# Substitutions in a minibinder against an archaeal VapC ribonuclease

Target, ribonuclease VapC from Archaea: MAIFIDTGLFLALYNAEDAHHQRSKELFKDALTGSLGRIYTSDYVIDEAITIIMVRTKQHNLAAELGKYLIESPRITKLTVDGDVFTEAWRIFQSLNDKFLSFTDCTSLALLEKHRLNQIMSFDHGFDGLTKRIA

Starting minibinder, 83 residues: NRVRAIFEALLREFGISEDAFFDALIGLAGPREAGLSAERMRRIVEELREAFDEEDDEDESEEEAEEDRFLLADAELLLRRLQ

Folding the sequences together gives this model.
């Protein structure tokens, strides 16, 4: 059992004014109990999350705390978008012309496939029908 | 699960909720604001390590052992930030 966590979960978690803030705390706390198994994310998600928190909150310290936890925690498995994953993500992005998923979302789908992960923690309904979404 | 039970008991002894520990762990609040001094965190880490070592792999599922290892790692991470 395992769970991949996308950018939007972390954005909600580290921004008290986000509409999903309280729900994101509940979900992430649940994940931290081990009830969803091993926790995965990716280098692309981490990059995006740190960047957007910095821009949205204008609080460098908050963005640094998010990055510090995600990068340093042994509980979080940080998957790498390597060349093969990147190429597959591009193929997925082109094939999903009827979905509103970002390229980072497509890298997440490619990683789910490569690592045989079958669920994502995300507030983005665009994942519905593509993988099991926990929200 | 003995490791989890000891963790919960120590937080209870210190008057610290799991939510407060969680917020400190992920950087949403300062550890001292949560009541987590370096001294208290050293005790948590030491007792969890001892419990983990005593709780032989023979008596745990792989999933339970993995979770115990991660709980210890979370405590160790927080302690490093306090030192």
């Amino acid at each position: 059992m395992a769970i991949f966590i996308d950018t939007g979960l972390f954005l909600a978690l580290y921004n008290a004014e986000d509409a999903h803030h309280q729900r994101s705390k509940e979900l992430f706390k649940d994940a931290l109990t081990g009830s969803l198994g091993r926790i995965y994310t990716s280098d692309y998600v981490i990059d995006e999350a740190i960047t957007i928190i910095m821009v949205r909150t204008k609080q460098h310290n908050l963005a640094a705390e998010l990055g510090k936890y995600l990068i340093e925690s042994p509980r979080i498995t940080k998957l790498t978008v390597d060349g093969d994953v990147f190429t597959e993500a591009w193929r997925i992005f082109q094939s999903l012309n009827d979905k509103f998923l970002s390229f980072t979302d497509c890298t997440s789908l490619a990683l789910l496939e490569k690592h045989r992960l079958n669920q994502i923690m995300s507030f983005d309904h665009g994942f519905d029908g593509l993988t099991k979404r926990i929200a | 699960n003995r490791v989890r039970a000891i963790f919960e008991a120590l937080l209870r002894e210190f008057g610290i909720s799991e939510d407060a520990f969680f917020d400190a762990l992920i950087g949403l609040a300062g550890p001292r604001e949560a009541g987590l001094s370096a001294e208290r965190m050293r005790r948590i880490v030491e007792e969890l390590r001892e419990a983990f070592d005593e709780e032989d792999d023979e008596d745990e599922s792989e999933e339970e052992a993995e979770e115990d290892r991660f709980l210890l790692a979370d405590a160790e991470l927080l302690l490093r930030r306090l030192q």

The starting binder meets the target mainly through two helices. Helix 2 and the following loop cover a hydrophobic patch of target Leu13, Tyr14, Phe28, Leu32 and Tyr69, bordered by Lys25 and Lys29. Helix 4 crosses the target loop from Ser73 to Arg75, also reaching Arg38, Lys68 and Glu72.

Nothing here is measured at the bench: every structure and every effect is a computed prediction. Each candidate is built from and compared with the incumbent, the best design so far.

## The hydrophobic patch and the Arg75 loop

Candidate 1 changes binder isoleucine 26 to serine, leucine 28 to aspartate and glutamate 67 to isoleucine. Ile26 rests against target Leu13 and Tyr69 and makes a backbone hydrogen bond to Tyr14. Leu28 touches target Tyr14, and Glu67 pairs with target Arg75. When introduced together, these substitutions severely impair predicted binding. No reliable pose emerges, plausibly because polar groups cover a hydrophobic patch poorly and a salt bridge is removed.

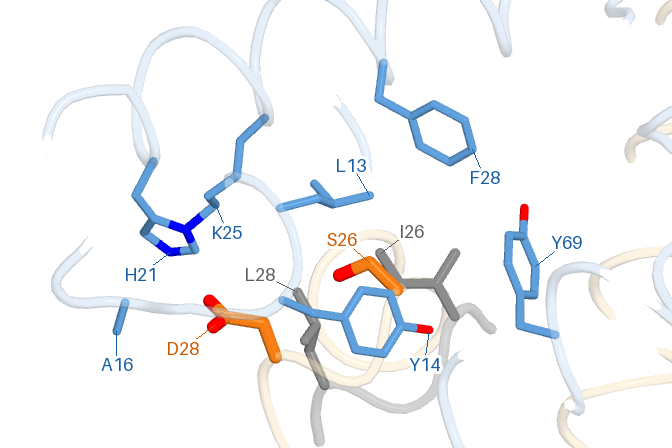
Isoleucine 26 to serine and leucine 28 to aspartate near target Leu13, Tyr14 and Tyr69, with old side chains gray, new ones orange and target residues blue. These views use one predicted model apiece and draw its polar contacts as dashes; a bond that most other predictions lack is treated as absent in the text.

Candidate 2 changes isoleucine 26 to glutamate, on that same patch, and aspartate 74 to alanine. Asp74 forms a salt bridge with target Arg75. What the pair does is sharply reduce predicted binding. The binder's placement becomes uncertain; burying a carboxylate and losing the bridge could each be costly.

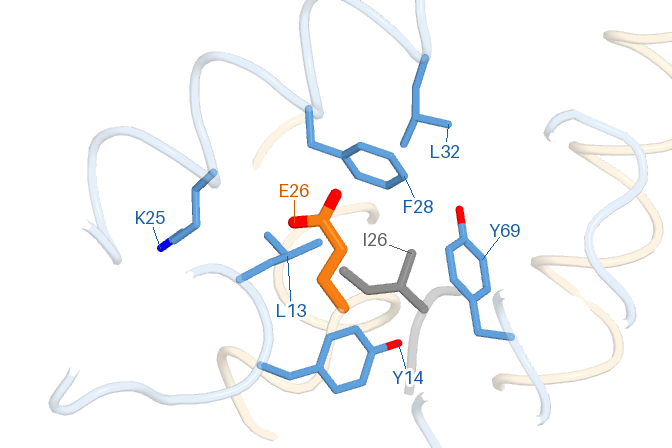
Isoleucine 26 to glutamate near target Leu13, Tyr14, Phe28 and Tyr69.

Candidate 3 changes glutamate 66 and phenylalanine 70 to isoleucine. Glu66 pairs with target Arg38, and Phe70 lies against target Pro74 and Arg75. If the binder takes on both, its engagement is expected to be much weaker. Ile66 makes no lasting contact, Ile70 reaches only Arg75, and binder Arg81 loses its salt bridge to target Glu72. A branched side chain may cover the loop less well than a ring.

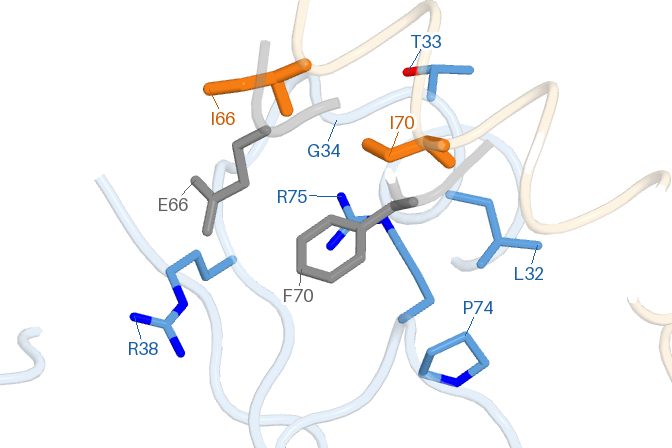
Phenylalanine 70 and glutamate 66 to isoleucine near target Arg38, Pro74 and Arg75.

Candidate 4 changes aspartate 74 to asparagine and leucine 77 to lysine. Asp74 pairs with target Arg75, and Leu77 touches target Tyr69 and Ser73. In this binder, the substitutions greatly impair modelled binding. There is no dependable pose to inspect, but asparagine cannot form the salt bridge, and lysine puts a charge where a nonpolar side chain sat.

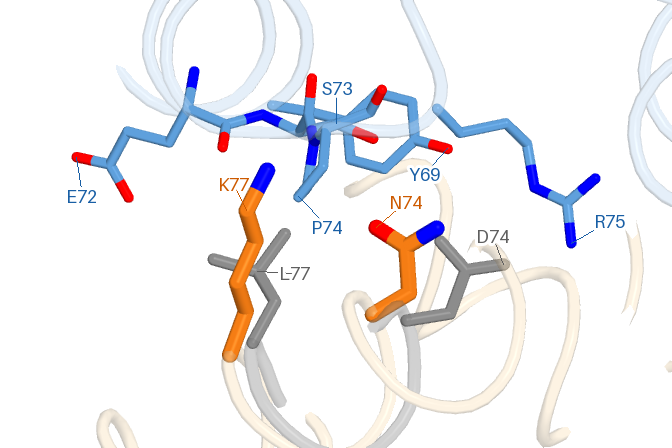
Leucine 77 to lysine and aspartate 74 to asparagine, overlaid on the earlier design's pose, near target Tyr69, Ser73 and Arg75.

Candidate 5 changes glycine 27 to serine, glutamate 67 to histidine and aspartate 74 to serine. Gly27 grazes target Glu65, and both acids pair with target Arg75. What these changes do, basically, is cut predicted binding steeply. The complex has no convincing arrangement, perhaps because Arg75 loses its acidic partners, though replacing a loop glycine could also strain the binder.

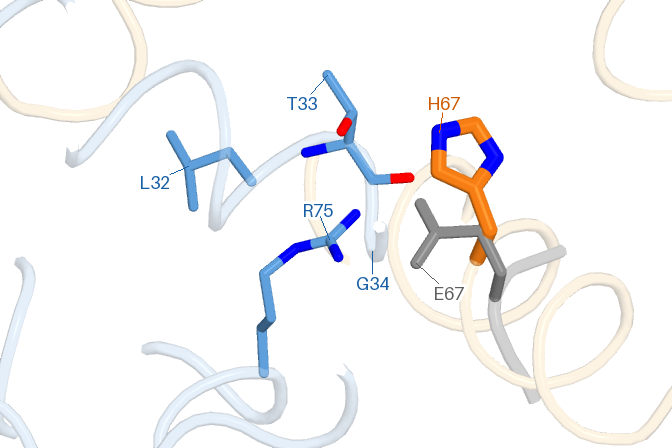
Glutamate 67 to histidine, overlaid on the earlier design's pose, near target Thr33, Gly34 and Arg75.

Candidate 6 changes phenylalanines 22 and 70 to tyrosine and aspartate 74 to asparagine. Phe22 sits among target Phe28, Lys29 and Leu32, while the other two meet the Arg75 loop. With these substitutions, engagement is predicted to be badly impaired. Tyr22 trades target Phe28 for Thr33, Tyr70 loses target Pro74, and Asn74 only brushes target Leu32 and Arg75. Binder Leu77 also loses its packing, and Arg81 its salt bridge. The added hydroxyls or the missing charge may shift the binder.

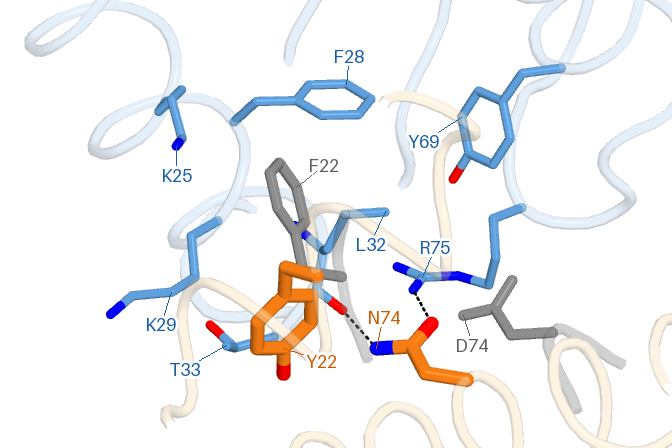
Phenylalanine 22 to tyrosine and aspartate 74 to asparagine near target Phe28, Leu32, Thr33 and Arg75.

Candidate 7, still built on the starting design, changes glutamate 67 to lysine and phenylalanine 70 to tryptophan. Glu67 pairs with target Arg75, and Phe70 covers target Pro74 and Arg75. When introduced into this binder, the pair improves predicted binding, and the candidate becomes the incumbent. Lys67 lies against target Gly34, while Trp70 spans target Gly34, Gly37 and Arg75. Glycines leave backbone exposed, which probably suits a broad, flat indole, although either substitution may contribute.

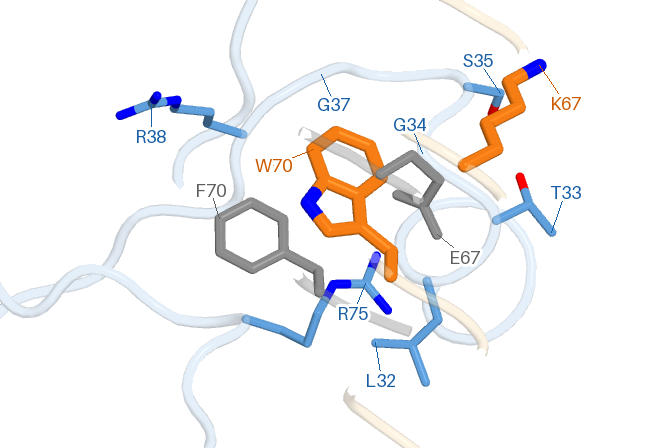
Phenylalanine 70 to tryptophan and glutamate 67 to lysine near target Gly34, Gly37 and Arg75.

## Around target Phe28, Tyr69 and Pro74

Candidate 8 changes phenylalanine 22 to glutamate and leucine 77 to isoleucine. In the incumbent, Phe22 nestles among target Leu13, Lys25, Phe28, Lys29 and Leu32, and Leu77 touches target Tyr69 and Ser73. What this does is greatly reduce computed binding. Glu22 retains only Lys29 and Leu32, Ile77 exchanges Tyr69 for target Pro74, and binder Asp19 loses a salt bridge to Lys25. Despite the nearby lysines, this pocket seems to need a nonpolar ring.

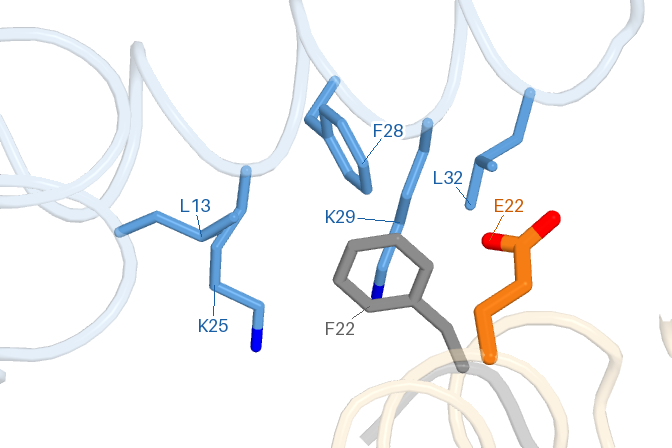
Phenylalanine 22 to glutamate among target Leu13, Lys25, Phe28, Lys29 and Leu32.

Candidate 9 changes isoleucine 26 to valine, alanine 38 to valine and leucine 77 to tyrosine. Ile26 touches target Leu13, Tyr14 and Tyr69, Ala38 has no regular contact, and Leu77 meets target Tyr69 and Ser73. If the binder takes on all three, its engagement is predicted to be enhanced, so they are carried forward. Val26 keeps the backbone hydrogen bond to Tyr14 and rests on target Phe28 and Tyr69, while Val38 stays out of contact. Tyr77 adds target Glu72 and Pro74, and binder Arg81 gains a salt bridge to target Glu65. The tyrosine's wider coverage is a plausible cause, though it is not isolated.

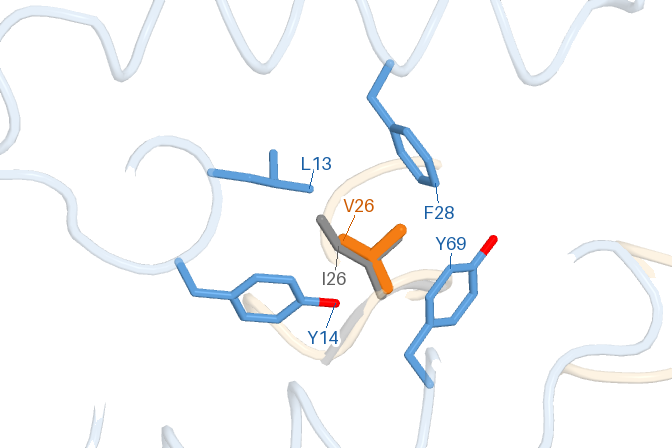
Isoleucine 26 to valine near target Leu13, Tyr14, Phe28 and Tyr69.

Candidate 10 changes glutamate 66 to glutamine and alanine 73 to threonine. Glu66 now has no persistent partner, and Ala73 just grazes target Pro74. Once introduced, the substitutions improve modelled binding, making this the incumbent. Gln66 remains free, Thr73 presses against target Pro74 and Arg75, and binder Trp70 additionally reaches target Arg38. Threonine may fill a small gap beside the loop, although removing the charge at 66 could also matter.

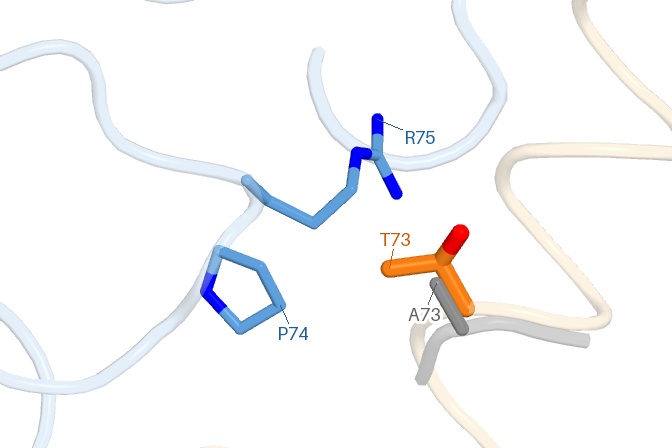
Alanine 73 to threonine beside target Pro74 and Arg75.

Candidate 11 changes valine 26 to arginine, leucine 28 to serine and lysine 67 to tyrosine. Val26 touches target Phe28 and Tyr69, Leu28 target Tyr14, and Lys67 target Gly34. What the set does is sharply lower predicted binding. Arg26 lies on the hydrophobic patch close to target Lys25, Ser28 still meets Tyr14, and Tyr67 moves to target Thr33. Binder Asp19 and Phe22 both lose Lys25, and Phe22 also loses target Leu13. Repulsion between Arg26 and Lys25 may disturb this corner.

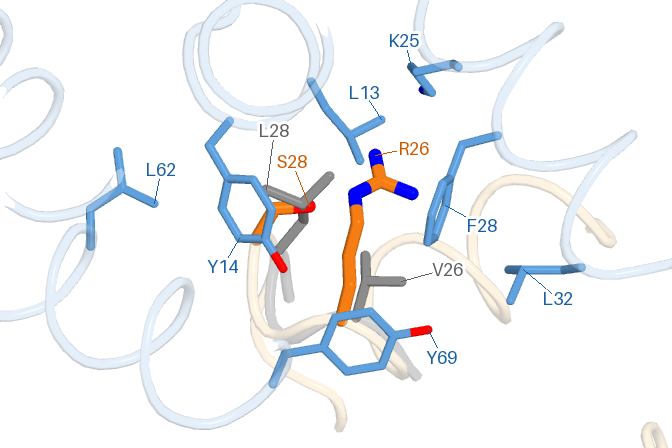
Valine 26 to arginine and leucine 28 to serine near target Tyr14, Lys25 and Tyr69.

Candidate 12 changes leucine 25 to alanine and tryptophan 70 to aspartate. Leu25 lightly brushes target Leu32 and Tyr69, whereas Trp70 covers target Gly34, Gly37, Arg38 and Arg75. If the binder adopts both, its engagement is expected to fall steeply. Ala25 only skims Tyr69, and Asp70 contacts Arg75 alone, forming a salt bridge. That charge pair apparently cannot repay the lost packing.

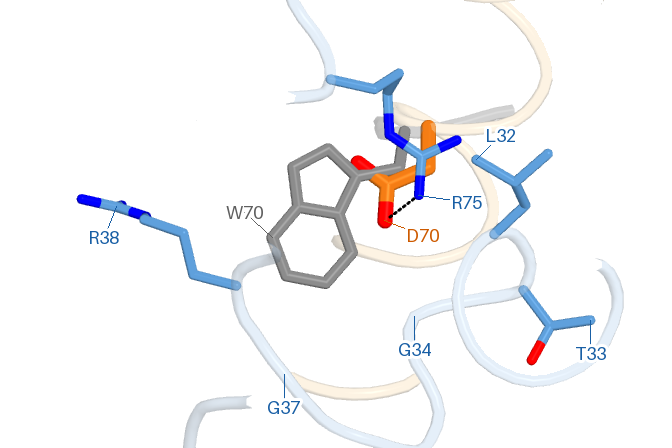
Tryptophan 70 to aspartate near target Gly34, Gly37, Arg38 and Arg75.

## The target's lysine rim and the binder's loops

Candidate 13 changes aspartate 19 to glutamate and lysine 67 to asparagine. Asp19 bridges target Lys25 and Lys29, and Lys67 rests on target Gly34. When introduced together, these substitutions impair predicted binding. Glu19 keeps the salt bridges, Asn67 only grazes target Thr33 and Gly34, and binder Arg81 picks up target Lys68. Looser packing at 67 is a possible cause, as is glutamate's extra flexibility.

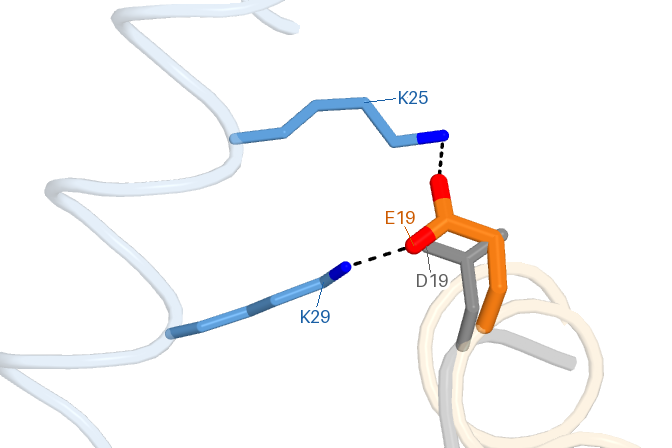
Aspartate 19 to glutamate beside target Lys25 and Lys29.

Candidate 14 changes aspartate 19 to tyrosine and lysine 67 to threonine, again replacing the partners of the target lysines and Gly34. What the pair does, basically, is reduce modelled binding. Tyr19 lies along the lysines without offsetting their charge, and Thr67 scarcely reaches target Thr33. Binder Glu18 now pairs with target Lys29, but binder Arg4 brings a like charge nearby. Poorer charge matching and the lost Gly34 contact may both count.

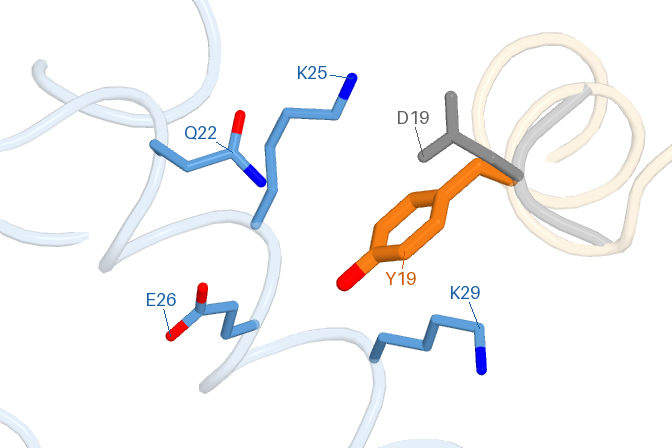
Aspartate 19 to tyrosine near target Gln22, Lys25, Glu26 and Lys29.

Candidate 15 changes isoleucine 16 to valine and alanine 29 to leucine, binder loop positions without lasting target contacts. If the binder takes these on, its predicted engagement is roughly preserved, and the incumbent stays. Binder Arg81 gains contact with target Lys68, but neither new side chain settles on the target, which probably explains the indifference.

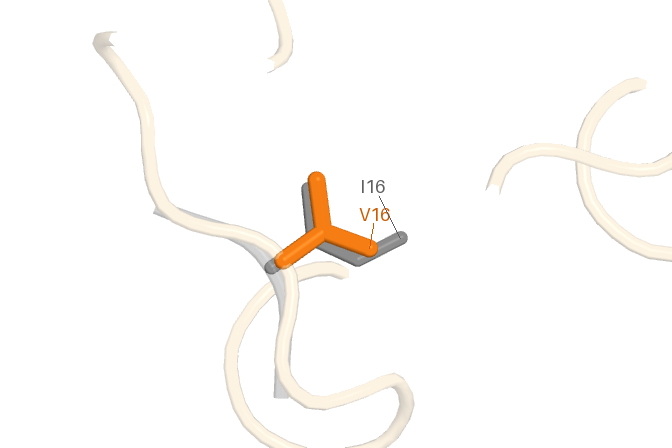
Isoleucine 16 to valine, with no target residue near enough to draw.

Candidate 16 changes valine 26 to proline, leucine 28 to alanine and glutamate 63 to arginine. Val26 and Leu28 cover the patch around target Tyr14, and Glu63 grazes target Met1. Introduced into the incumbent, the substitutions weaken computed binding. Pro26 keeps the backbone hydrogen bond and packs broadly, Ala28 still touches Tyr14, and Arg63 hydrogen-bonds to the backbone of target Ser35. Elsewhere, helix 2 gains some contacts, but binder Phe22 loses target Leu13 and Lys25, and Asp19 its Lys25 bridge. Proline may alter how the helix sits.

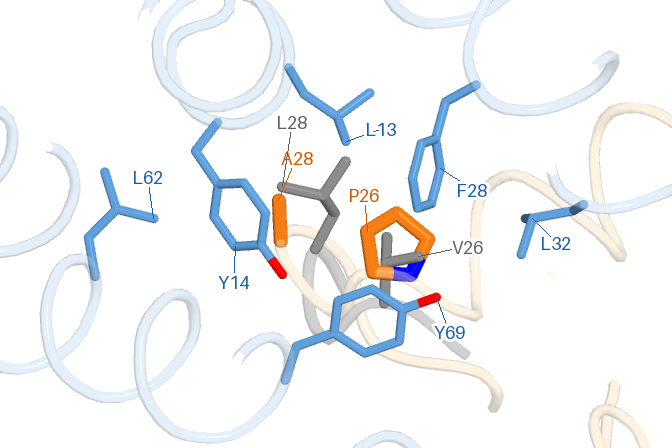
Valine 26 to proline and leucine 28 to alanine near target Leu13, Tyr14, Phe28 and Tyr69.

Candidate 17 changes alanine 29 to leucine and aspartate 59 to arginine, both in binder loops with no consistent target partner. What this does is leave predicted binding about as it was, and neither is kept. The new residues also stay off the interface, presumably why even a charge reversal matters little.

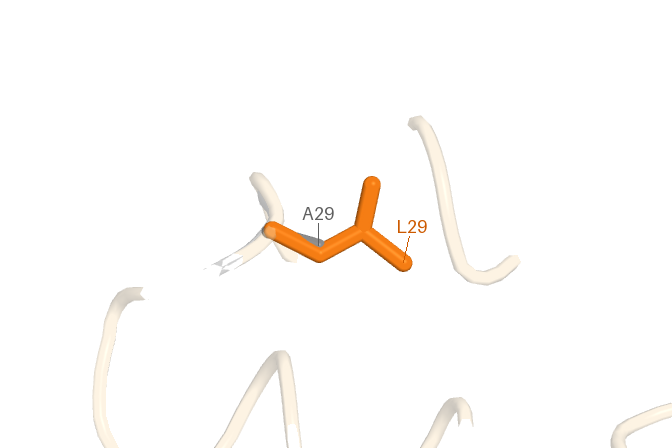
Alanine 29 to leucine, with no target residue within drawing range.

## Both helices beside target Tyr69

Candidate 18 changes aspartate 19 to glutamine, valine 26 to serine and tyrosine 77 to tryptophan. Asp19 bridges the target lysines, Val26 touches target Phe28 and Tyr69, and Tyr77 covers target Tyr69, Glu72, Ser73 and Pro74. If the binder adopts all three, its engagement is expected to be impaired. Trp77 keeps the same neighbours, but Gln19 forms no salt bridge, Ser26 loses Phe28, and binder Phe22 slips from target Leu13, Lys25 and Phe28 toward Thr33. The contacts suggest that the cost lies in helix 2.

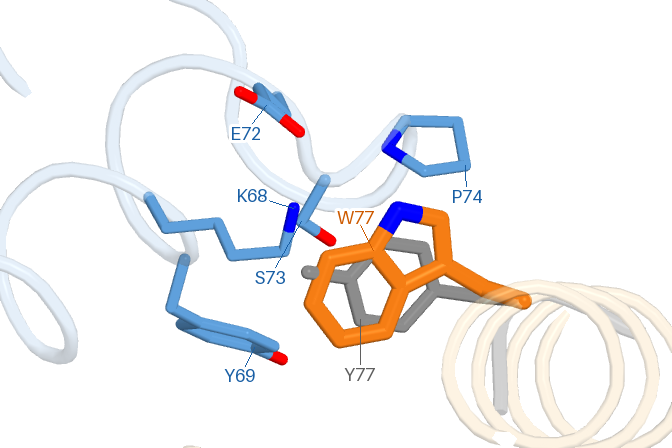
Tyrosine 77 to tryptophan near target Tyr69, Glu72, Ser73 and Pro74.

Candidate 19 changes leucine 25 to tryptophan, aspartate 74 to asparagine and arginine 81 to leucine. Leu25 skims target Leu32 and Tyr69, Asp74 pairs with target Arg75, and Arg81 pairs with target Glu65 near Lys68. When introduced, these substitutions severely impair predicted binding. No trustworthy pose remains; lost salt bridges and crowding by the indole are both possible reasons.

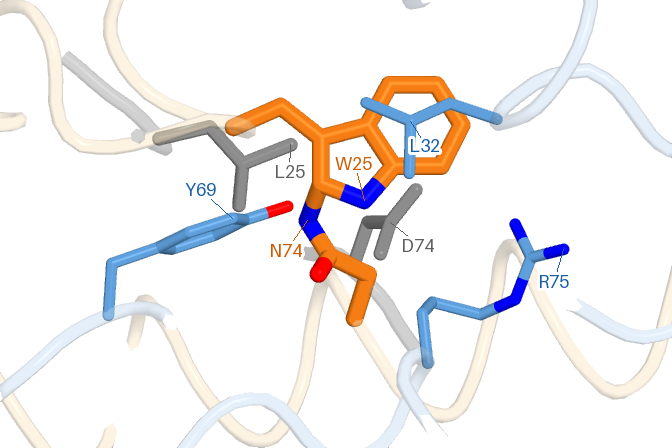
Leucine 25 to tryptophan and aspartate 74 to asparagine near target Leu32, Tyr69 and Arg75.

## The whole interface

The best design is candidate 10, predicted to bind far better than the start. It carries Val26, Val38, Gln66, Lys67, Trp70, Thr73 and Tyr77.

Final sequence: NRVRAIFEALLREFGISEDAFFDALVGLAGPREAGLSVERMRRIVEELREAFDEEDDEDESEEEAQKDRWLLTDAEYLLRRLQ

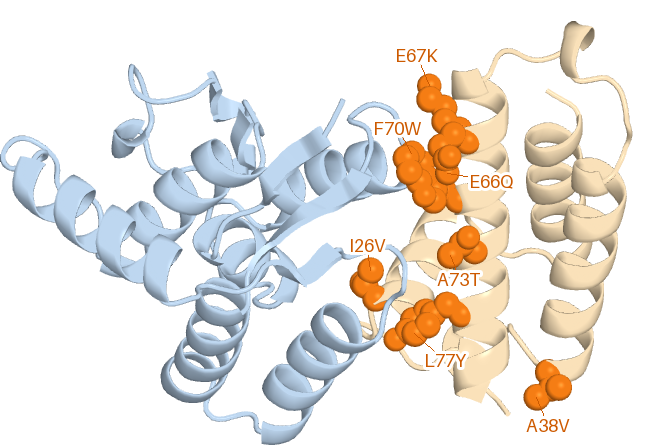
The final complex, with the target pale blue, the binder pale orange and side chains that differ from the start as orange spheres.

Because substitutions always come in groups, preferences at single positions are inferences. On binder helix 2, the predictions favor phenylalanine at 22 and valine or isoleucine at 26 against the hydrophobic patch, with the neighbouring Leu28 on target Tyr14. Binder Asp19 and Asp23 supply negative charge to the lysine rim.

On helix 4, they favor tryptophan at 70 over the target's glycine-containing loop and Arg75, lysine at 67 beside target Gly34, threonine at 73 against target Pro74, and tyrosine at 77 by target Tyr69. Binder Arg81 pairs with target Glu65, and Asp74 with target Arg75; every candidate lacking that aspartate fares far worse.

The predictions argue against polar or charged side chains at binder 22 and 26, proline at 26, a smaller nonaromatic residue at 70, and removing the charge at 19 or 74. The loop substitutions tried at 16, 29 and 59 make little difference. Overall, they favor broad aromatic and nonpolar packing, flanked by acids that meet the target's lysines and Arg75.